A phenylalanine on one of the target's helices, flanked in sequence by charged residues, is the landmark of this binding site. The target is an HxlR family transcriptional regulator from Pseudomonadota, and the binder is a 63-residue helical minibinder. Every structure and binding effect described here comes from prediction, with no laboratory test behind it.

Target sequence: MTKNNTYKLTVCPMTYVLEILGDKWSFLIIRDMLFKGCCRYKQFIDSDEGVATNILADRLKKLTKHGLITQCKDPENGRQKLYHLTEKGLDLIPSILQLVKWSGHYDCNTVLSEKIMHYLNERFDEAVEIVRNEYLNNRHQPDQT

Starting binder: SREEIREAMRRIEAADRPDRETFRLLLFVLFSGPAALDPEAMRRYRPEAARRRVAEILGIPLQ

Co-folded model of the target and the binder:
């Protein structure tokens, strides 16, 4: 039925979400950018979950195509690229944190502490700001000068 | 392991820091996973400020 694992867009807004994020690796790439500071291909391939090179390359291309990440030349490192979240990508932070909160409520083996859950439940907008600012403050700057 | 991550987070929470800073460090450990407890693994990917602070609180040498 489906030719190349591509979801057809319908009137249901979830199909837009599935087209972009409907696989395991797209969310993990965004996680690694937000929380691990990953911005180079080599950093993503070394993930704990073990992504294959062809899958990683395809998913980085897909996220770039849909405007969630952008790329530029890595200064002084040959022909490597630096990947950065766009504003559209950063706008996913509240959705990601809501999913984390949801998992902490239902996963009986969760490592989420009461303090994290309290922050997500009672200070959610501040939690979003912290994640966004941590990414922006730690983002590797391209050497443009 | 999960228990090592829980213990690390307990120690960060006990460090008597502003709630905002504590939350930031907890998220760093949570999403870095076991690598947050190993300075060699973290050297390649992690924001340096959070890495140094977590290592300081947990008593992990940054050689």
């Amino acid at each position: 039925m489906t030719k190349n694992n591509t979801y057809k867009l319908t009137v249901c807004p979830m199909t837009y979400v599935l087209e972009i994020l409907g696989d395991k690796w797209s969310f993990l790439i965004i996680r690694d950018m937000l929380f691990k500071g990953c911005c180079r291909y080599k950093q993503f391939i070394d993930s704990d979950e073990g992504v294959a090179t062809n899958i990683l390359a395809d998913r980085l291309k897909k996220l770039t195509k849909h405007g969630l990440i952008t790329q530029c030349k890595d200064p002084e490192n040959g022909r490597q690229k630096l990947y950065h979240l766009t504003e559209k990508g950063l706008d996913l932070i509240p959705s990601i944190l809501q999913l984390v909160k949801w998992s902490g409520h239902y996963d009986c083996n969760t490592v989420l502490s009461e303090k994290i859950m309290h922050y997500l439940n009672e200070r959610f907008d501040e939690a979003v700001e912290i994640v966004r600012n941590e990414y922006l403050n730690n983002r590797h700057q391209p050497d443009q000068t | 392991s999960r228990e090592e991550i829980r213990e690390a987070m307990r120690r960060i929470e006990a460090a008597d820091r502003p709630d905002r800073e504590t939350f930031r460090l907890l998220l760093f450990v949570l999403f870095s996973g076991p690598a947050a407890l190993d300075p060699e693994a973290m050297r390649r990917y992690r924001p340096e400020a959070a890495r140094r602070r977590v290592a300081e609180i947990l008593g992990i040498p940054l050689q």

That phenylalanine is the target's F35. Swaps are always in the binder, and each mutant is built on the working design, meaning the best so far.

## Mutant 1: I5V and R44E

I5, in helix 1, rests on target V111. R44, in helix 3, forms a salt bridge with target D46 and a backbone hydrogen bond to Q43. Against the starting binder, this mutant ranks lower for predicted binding, and its placement is uncertain. Glutamate facing aspartate could repel, though the shorter valine may also matter.

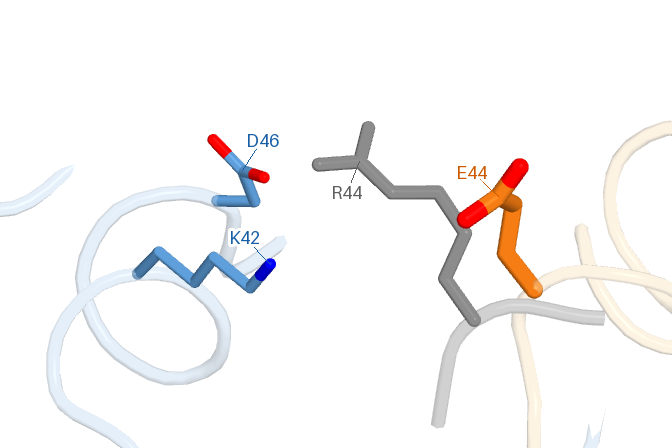
R44E near target K42 and D46, with the old side chain gray, the new one orange and target residues blue. Throughout, dashed lines are the polar contacts of just the one model drawn; a bond that most other predictions lack is treated as absent in the text.

## Mutant 2: F31R and S32P

In helix 2, F31 lies against the target's R31, F35 and V100, while S32 only grazes that area. With both swaps in place, the modelled binder falls far behind the working design. No reliable pose emerges. Arginine beside a target arginine and proline within a helix are both plausible culprits.

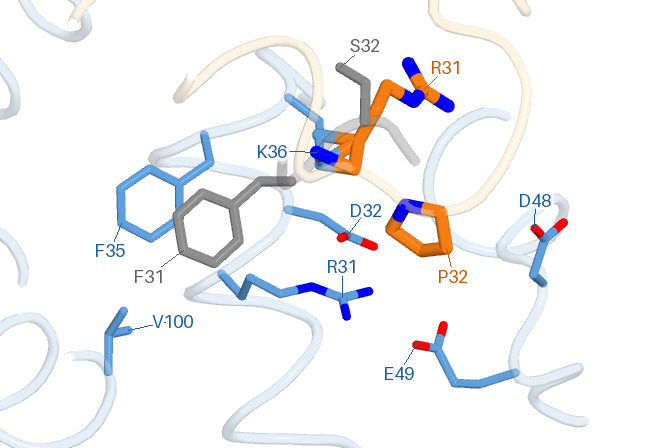
F31R and S32P near target R31, F35, K36 and V100.

## Mutant 3: M9I and L26A

M9, in helix 1, touches target I116, and L26, in helix 2, touches K115 and I116. When these swaps are introduced, predicted binding improves, so both enter the working design.

Both new residues still meet I116. Binder E13 gains a backbone hydrogen bond to target K115 and binder L30 reaches V111, although D19 loses its salt bridge to K115. More compact side chains may let the helices settle closer.

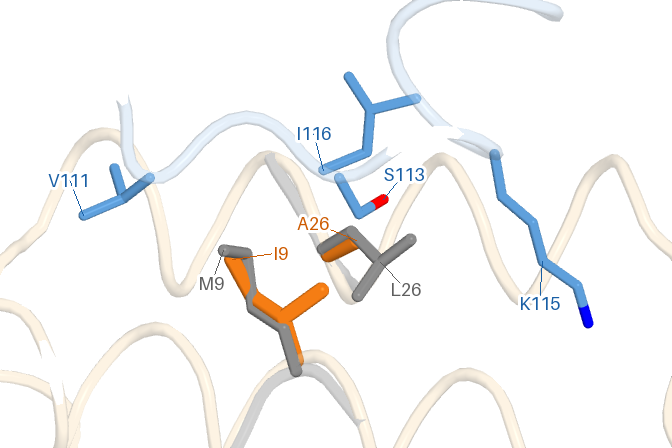
M9I and L26A near target V111, S113, K115 and I116.

## Mutant 4: R2S and F31Q

R2, in helix 1, pairs with target D107, hydrogen bonds to the N109 backbone and leans on V111. F31 occupies its patch around target F35. For predicted binding, this combination is strongly detrimental.

Serine barely reaches V111, and glutamine keeps only F35. Two anchoring points are stripped back together, so the blame cannot be divided.

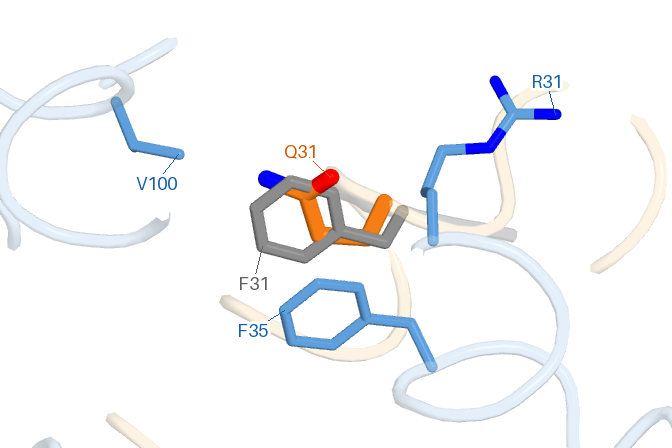
F31Q near target R31, F35 and V100.

## Mutant 5: I9Q

I9 sits against target I116. The I9Q mutant is expected to bind less tightly than the working design. Glutamine finds a hydrogen bond to the target's V111 backbone but gives up I116, which suggests that nonpolar packing is worth more here.

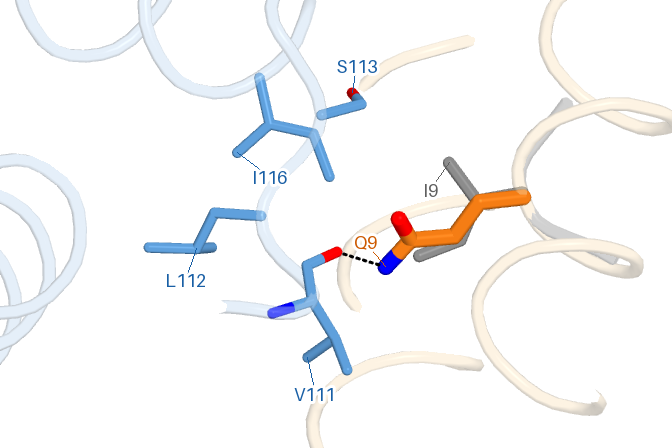
I9Q near target V111, L112, S113 and I116.

## Mutant 6: F31W and R44E

F31 contacts target R31, F35 and V100, while R44 now only brushes D46. Predicted affinity worsens sharply, and the binder cannot be placed with confidence. Tryptophan may be too large for the patch, but the charge reversal clouds that reading.

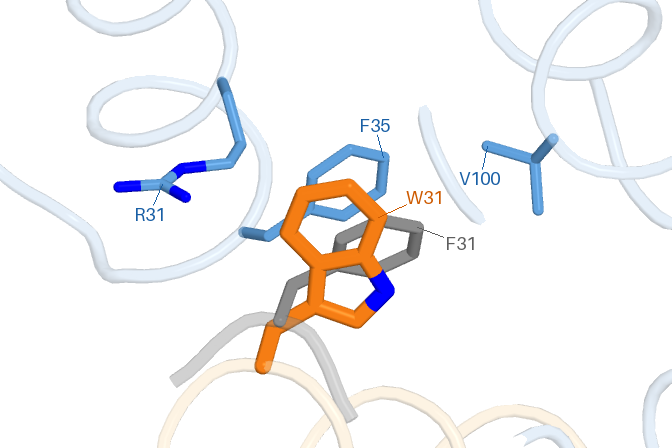
F31W near target R31, F35 and V100.

## Mutant 7: F28K and R43T

F28, in helix 2, skims target F35, and R43, in helix 3, skims Q144. Benchmarked against the working design, this mutant ranks far lower for predicted binding, with no trustworthy pose. Such faint contacts do not explain the drop; perhaps one of these residues supports the binder's own fold.

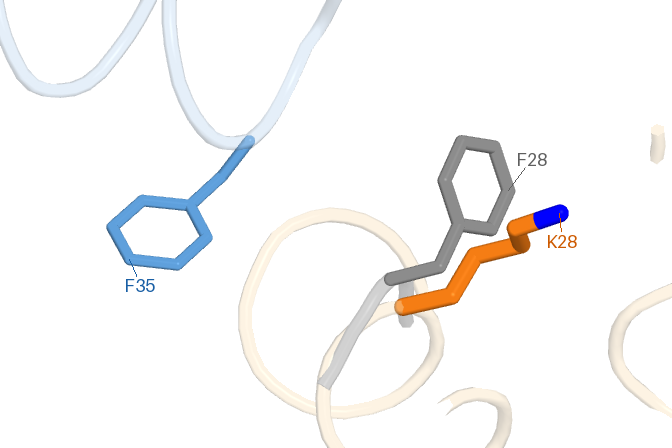
F28K near target F35.

## Mutant 8: L30K and Y45G

L30 nestles against target V111 and L112, and Y45, in a loop, hardly touches K36. With these swaps, the binder appears in the model to underperform the working design.

Lysine keeps both neighbours and hydrogen bonds to the V111 backbone, while glycine contributes little. However, binder R2 loses its salt bridge to D107, and R6 its bonds to the N109 and T110 backbone. A charge among these nonpolar residues may disturb helix 1, or glycine may loosen the loop.

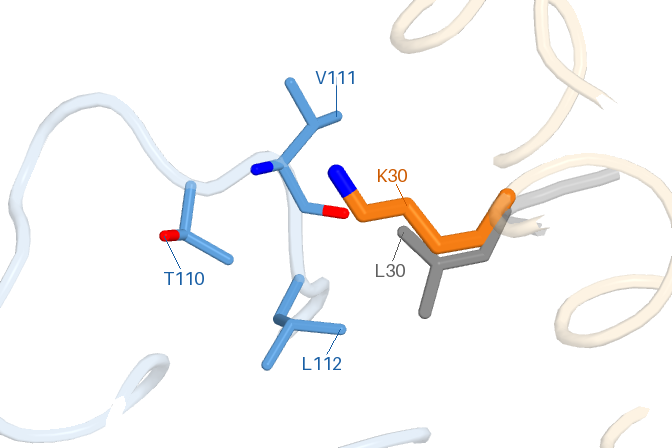
L30K near target T110, V111 and L112.

## Mutant 9: L30V and E48K

L30 contacts target V111 and L112. E48, in helix 4, hovers near target N138, Q141 and Q144. When this pair goes in, computed binding improves, and both swaps are carried forward.

Valine holds the same partners with less bulk, lysine settles on N138, and binder Y45 regains contact with target C38. A neater fit at 30 could be responsible, as could a positive charge near the target's acidic D143.

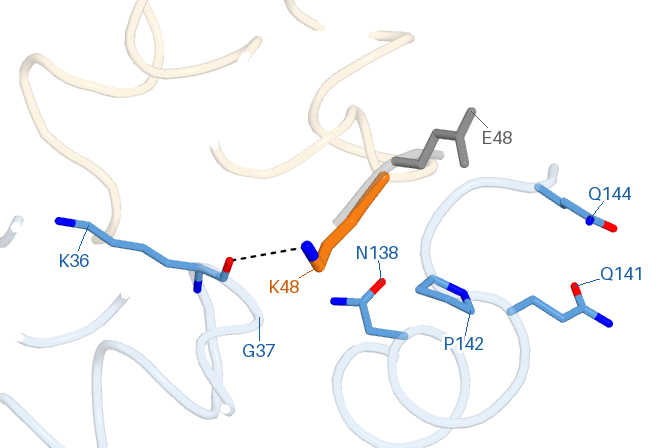
E48K near target K36, N138, Q141 and Q144.

## Mutant 10: A26I

A26 touches target I116. For binding, A26I is predicted to be detrimental. Isoleucine also touches I116, but binder I9 shifts from I116 to V111, and E13 loses its backbone bond to K115. The added bulk probably crowds helix 1 out of position.

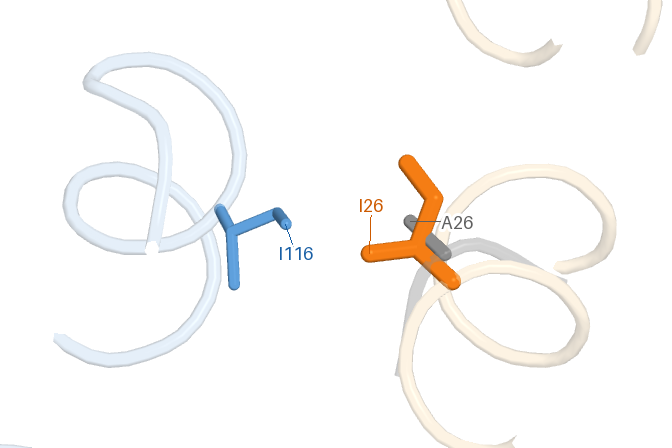
A26I beside target I116.

## Mutant 11: R46G

R46, in the loop before helix 4, lies against target D143. The R46G mutant is expected to bind more tightly, and it becomes the working design.

Glycine makes a backbone-to-backbone hydrogen bond with target K36, and binder P47 comes to rest on N138. Glycine's flexibility and lack of a side chain likely let the loop approach more closely.

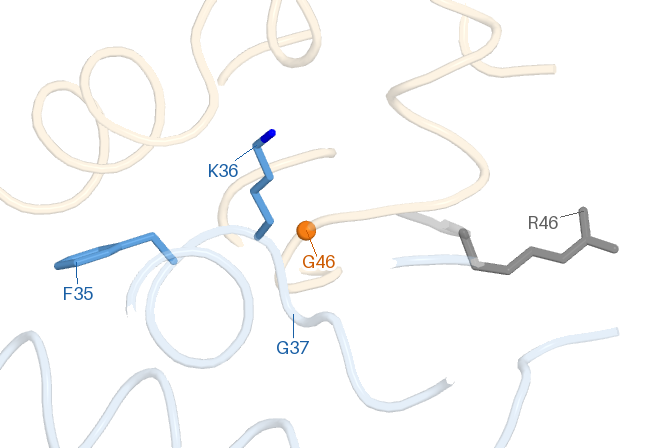
R46G near target F35, K36 and G37, with the old binder laid onto the new pose.

## Mutant 12: L27Y

L27, in helix 2, leans on target F35. With tyrosine there, predicted affinity falls steeply and the pose becomes unreliable. The space beside F35 may simply be too tight for a large ring carrying a hydroxyl.

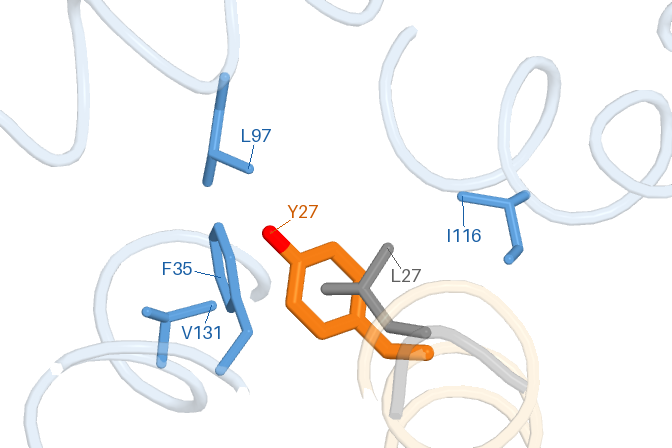
L27Y near target F35, L97, I116 and V131.

## Mutant 13: I9R and P47A

I9 meets target I116, and the loop residue P47 meets E134 and N138. Compared with the working design, this mutant ranks lower for predicted binding.

Arginine retains I116, adds S113 and bonds to the V111 backbone, but alanine leaves both of proline's partners. Binder G46 loses its bond to K36, and V30 slips off L112. Proline may have been holding the loop in shape, though arginine could share the blame.

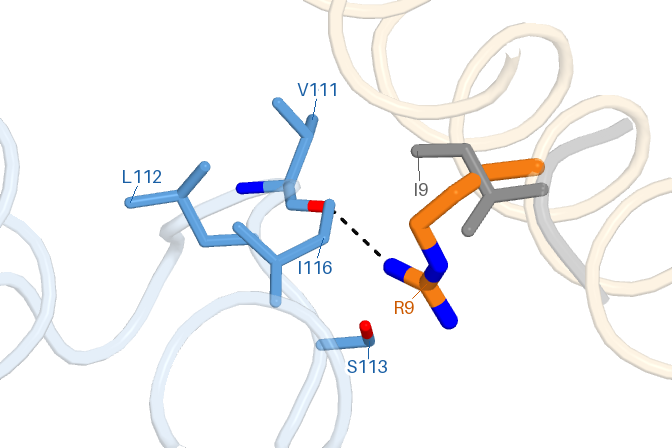
I9R near target V111, L112, S113 and I116.

## Mutant 14: V30I and Y45R

V30 contacts target V111 and L112. Y45 now spreads over target K36, C38 and Q43 and hydrogen bonds to D46. With these swaps in place, the modelled binder trails the working design.

Isoleucine keeps valine's partners. Arginine forms salt bridges with target D46 and D48, but abandons C38 and Q43 and sits near the positive K36. Binder L27 also loses F35. The new ion pairs apparently fail to repay the lost packing or the extra bulk at 30.

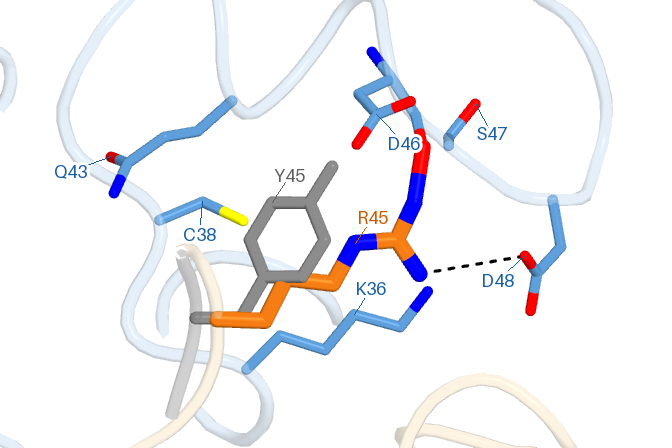
Y45R near target K36, C38, Q43, D46 and D48.

## Mutant 15: E13V and F23L

E13 hydrogen bonds to target S113 and, through the backbone, to K115. F23, in helix 2, fills a pocket lined by target I116, Y119, L120, A127 and I130. When both are swapped, predicted binding declines.

Valine touches I116 but cannot bond to S113, leucine no longer reaches L120, and binder I9 loses I116. An underfilled pocket and a missing hydrogen bond could each contribute.

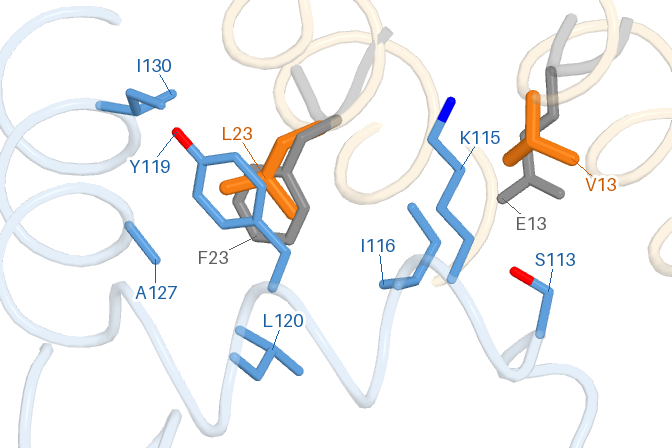
F23L and E13V near target S113, K115, I116, Y119, L120, A127 and I130.

## Mutant 16: F23M and R44Q

F23 sits in that same pocket, and R44 again engages target Q43 and D46. For predicted binding, this pair is severely detrimental.

Methionine misses A127, glutamine loses the salt bridge, and binder Y45 comes away from C38 and Q43. A flexible chain probably fills the pocket less well than a ring, while the neighbourhood of 44 seems to loosen too.

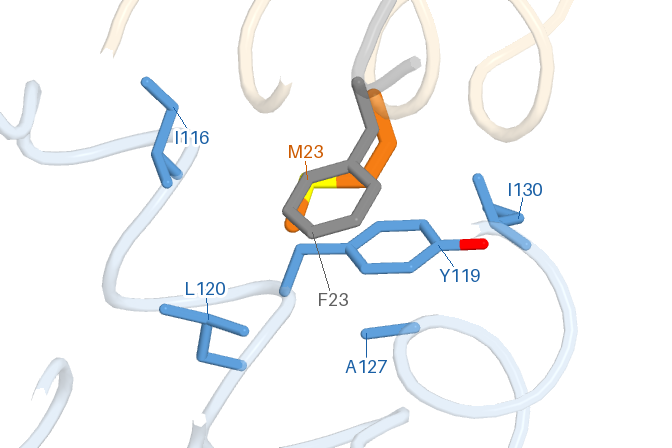
F23M near target I116, Y119, L120, A127 and I130.

## Mutant 17: I9M and K48E

I9 rests on target I116, and K48 now rests on Q144. This mutant, which restores two starting residues, is expected to bind far less tightly than the working design.

Methionine still touches I116, and glutamate only grazes N138. The contacts say little about so large a drop, though repulsion from target D143 is one possibility.

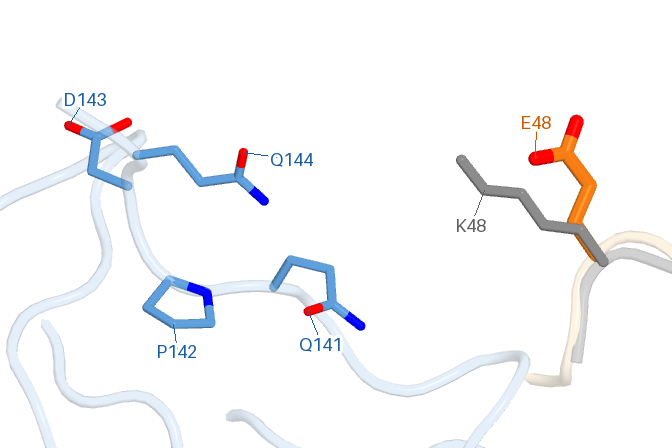
K48E near target Q141, P142, D143 and Q144.

## What this target wants

The best design is mutant 11, which carries M9I, L26A, L30V, R46G and E48K. It is predicted to bind far better than the start, with a confidently modelled interface.

Final binder: SREEIREAIRRIEAADRPDRETFRLALFVVFSGPAALDPEAMRRYGPKAARRRVAEILGIPLQ

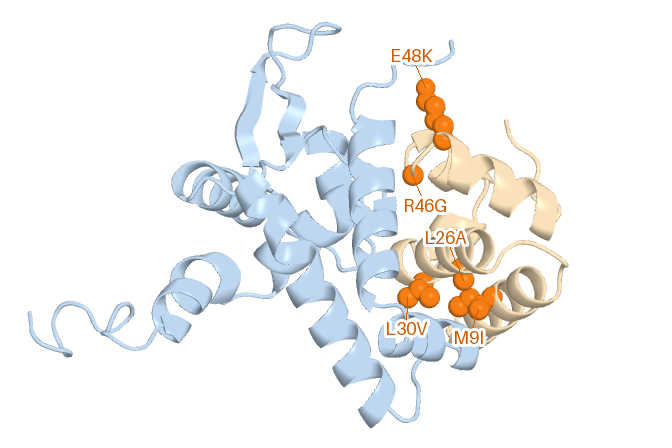
The final complex, with the target pale blue, the binder pale orange and side chains changed from the start shown as orange spheres.

The predictions favor a closely fitted nonpolar core. On the binder, that means isoleucine at 9 and a small alanine at 26 against target I116, leucine at 27 beside F35, and valine at 30 against V111 and L112. Phenylalanine appears to suit both 23, in the pocket by target Y119, and 31, beside F35, although those positions and 30 were only changed alongside other swaps.

Around the core, the favored design keeps R2 and R6 bonded to the target's N109–T110 backbone, E13 on S113, and R44 paired with D46. Y45, G46 and P47 fit the loop against the target, with glycine allowing the backbone bond to K36, and lysine looks preferable to glutamate at 48.

The predictions argue against extra bulk at 26 or 27, polar side chains in the core, and losing the positive charge at 44. A new hydrogen bond or salt bridge is no guarantee of better modelled binding, especially when it costs existing packing.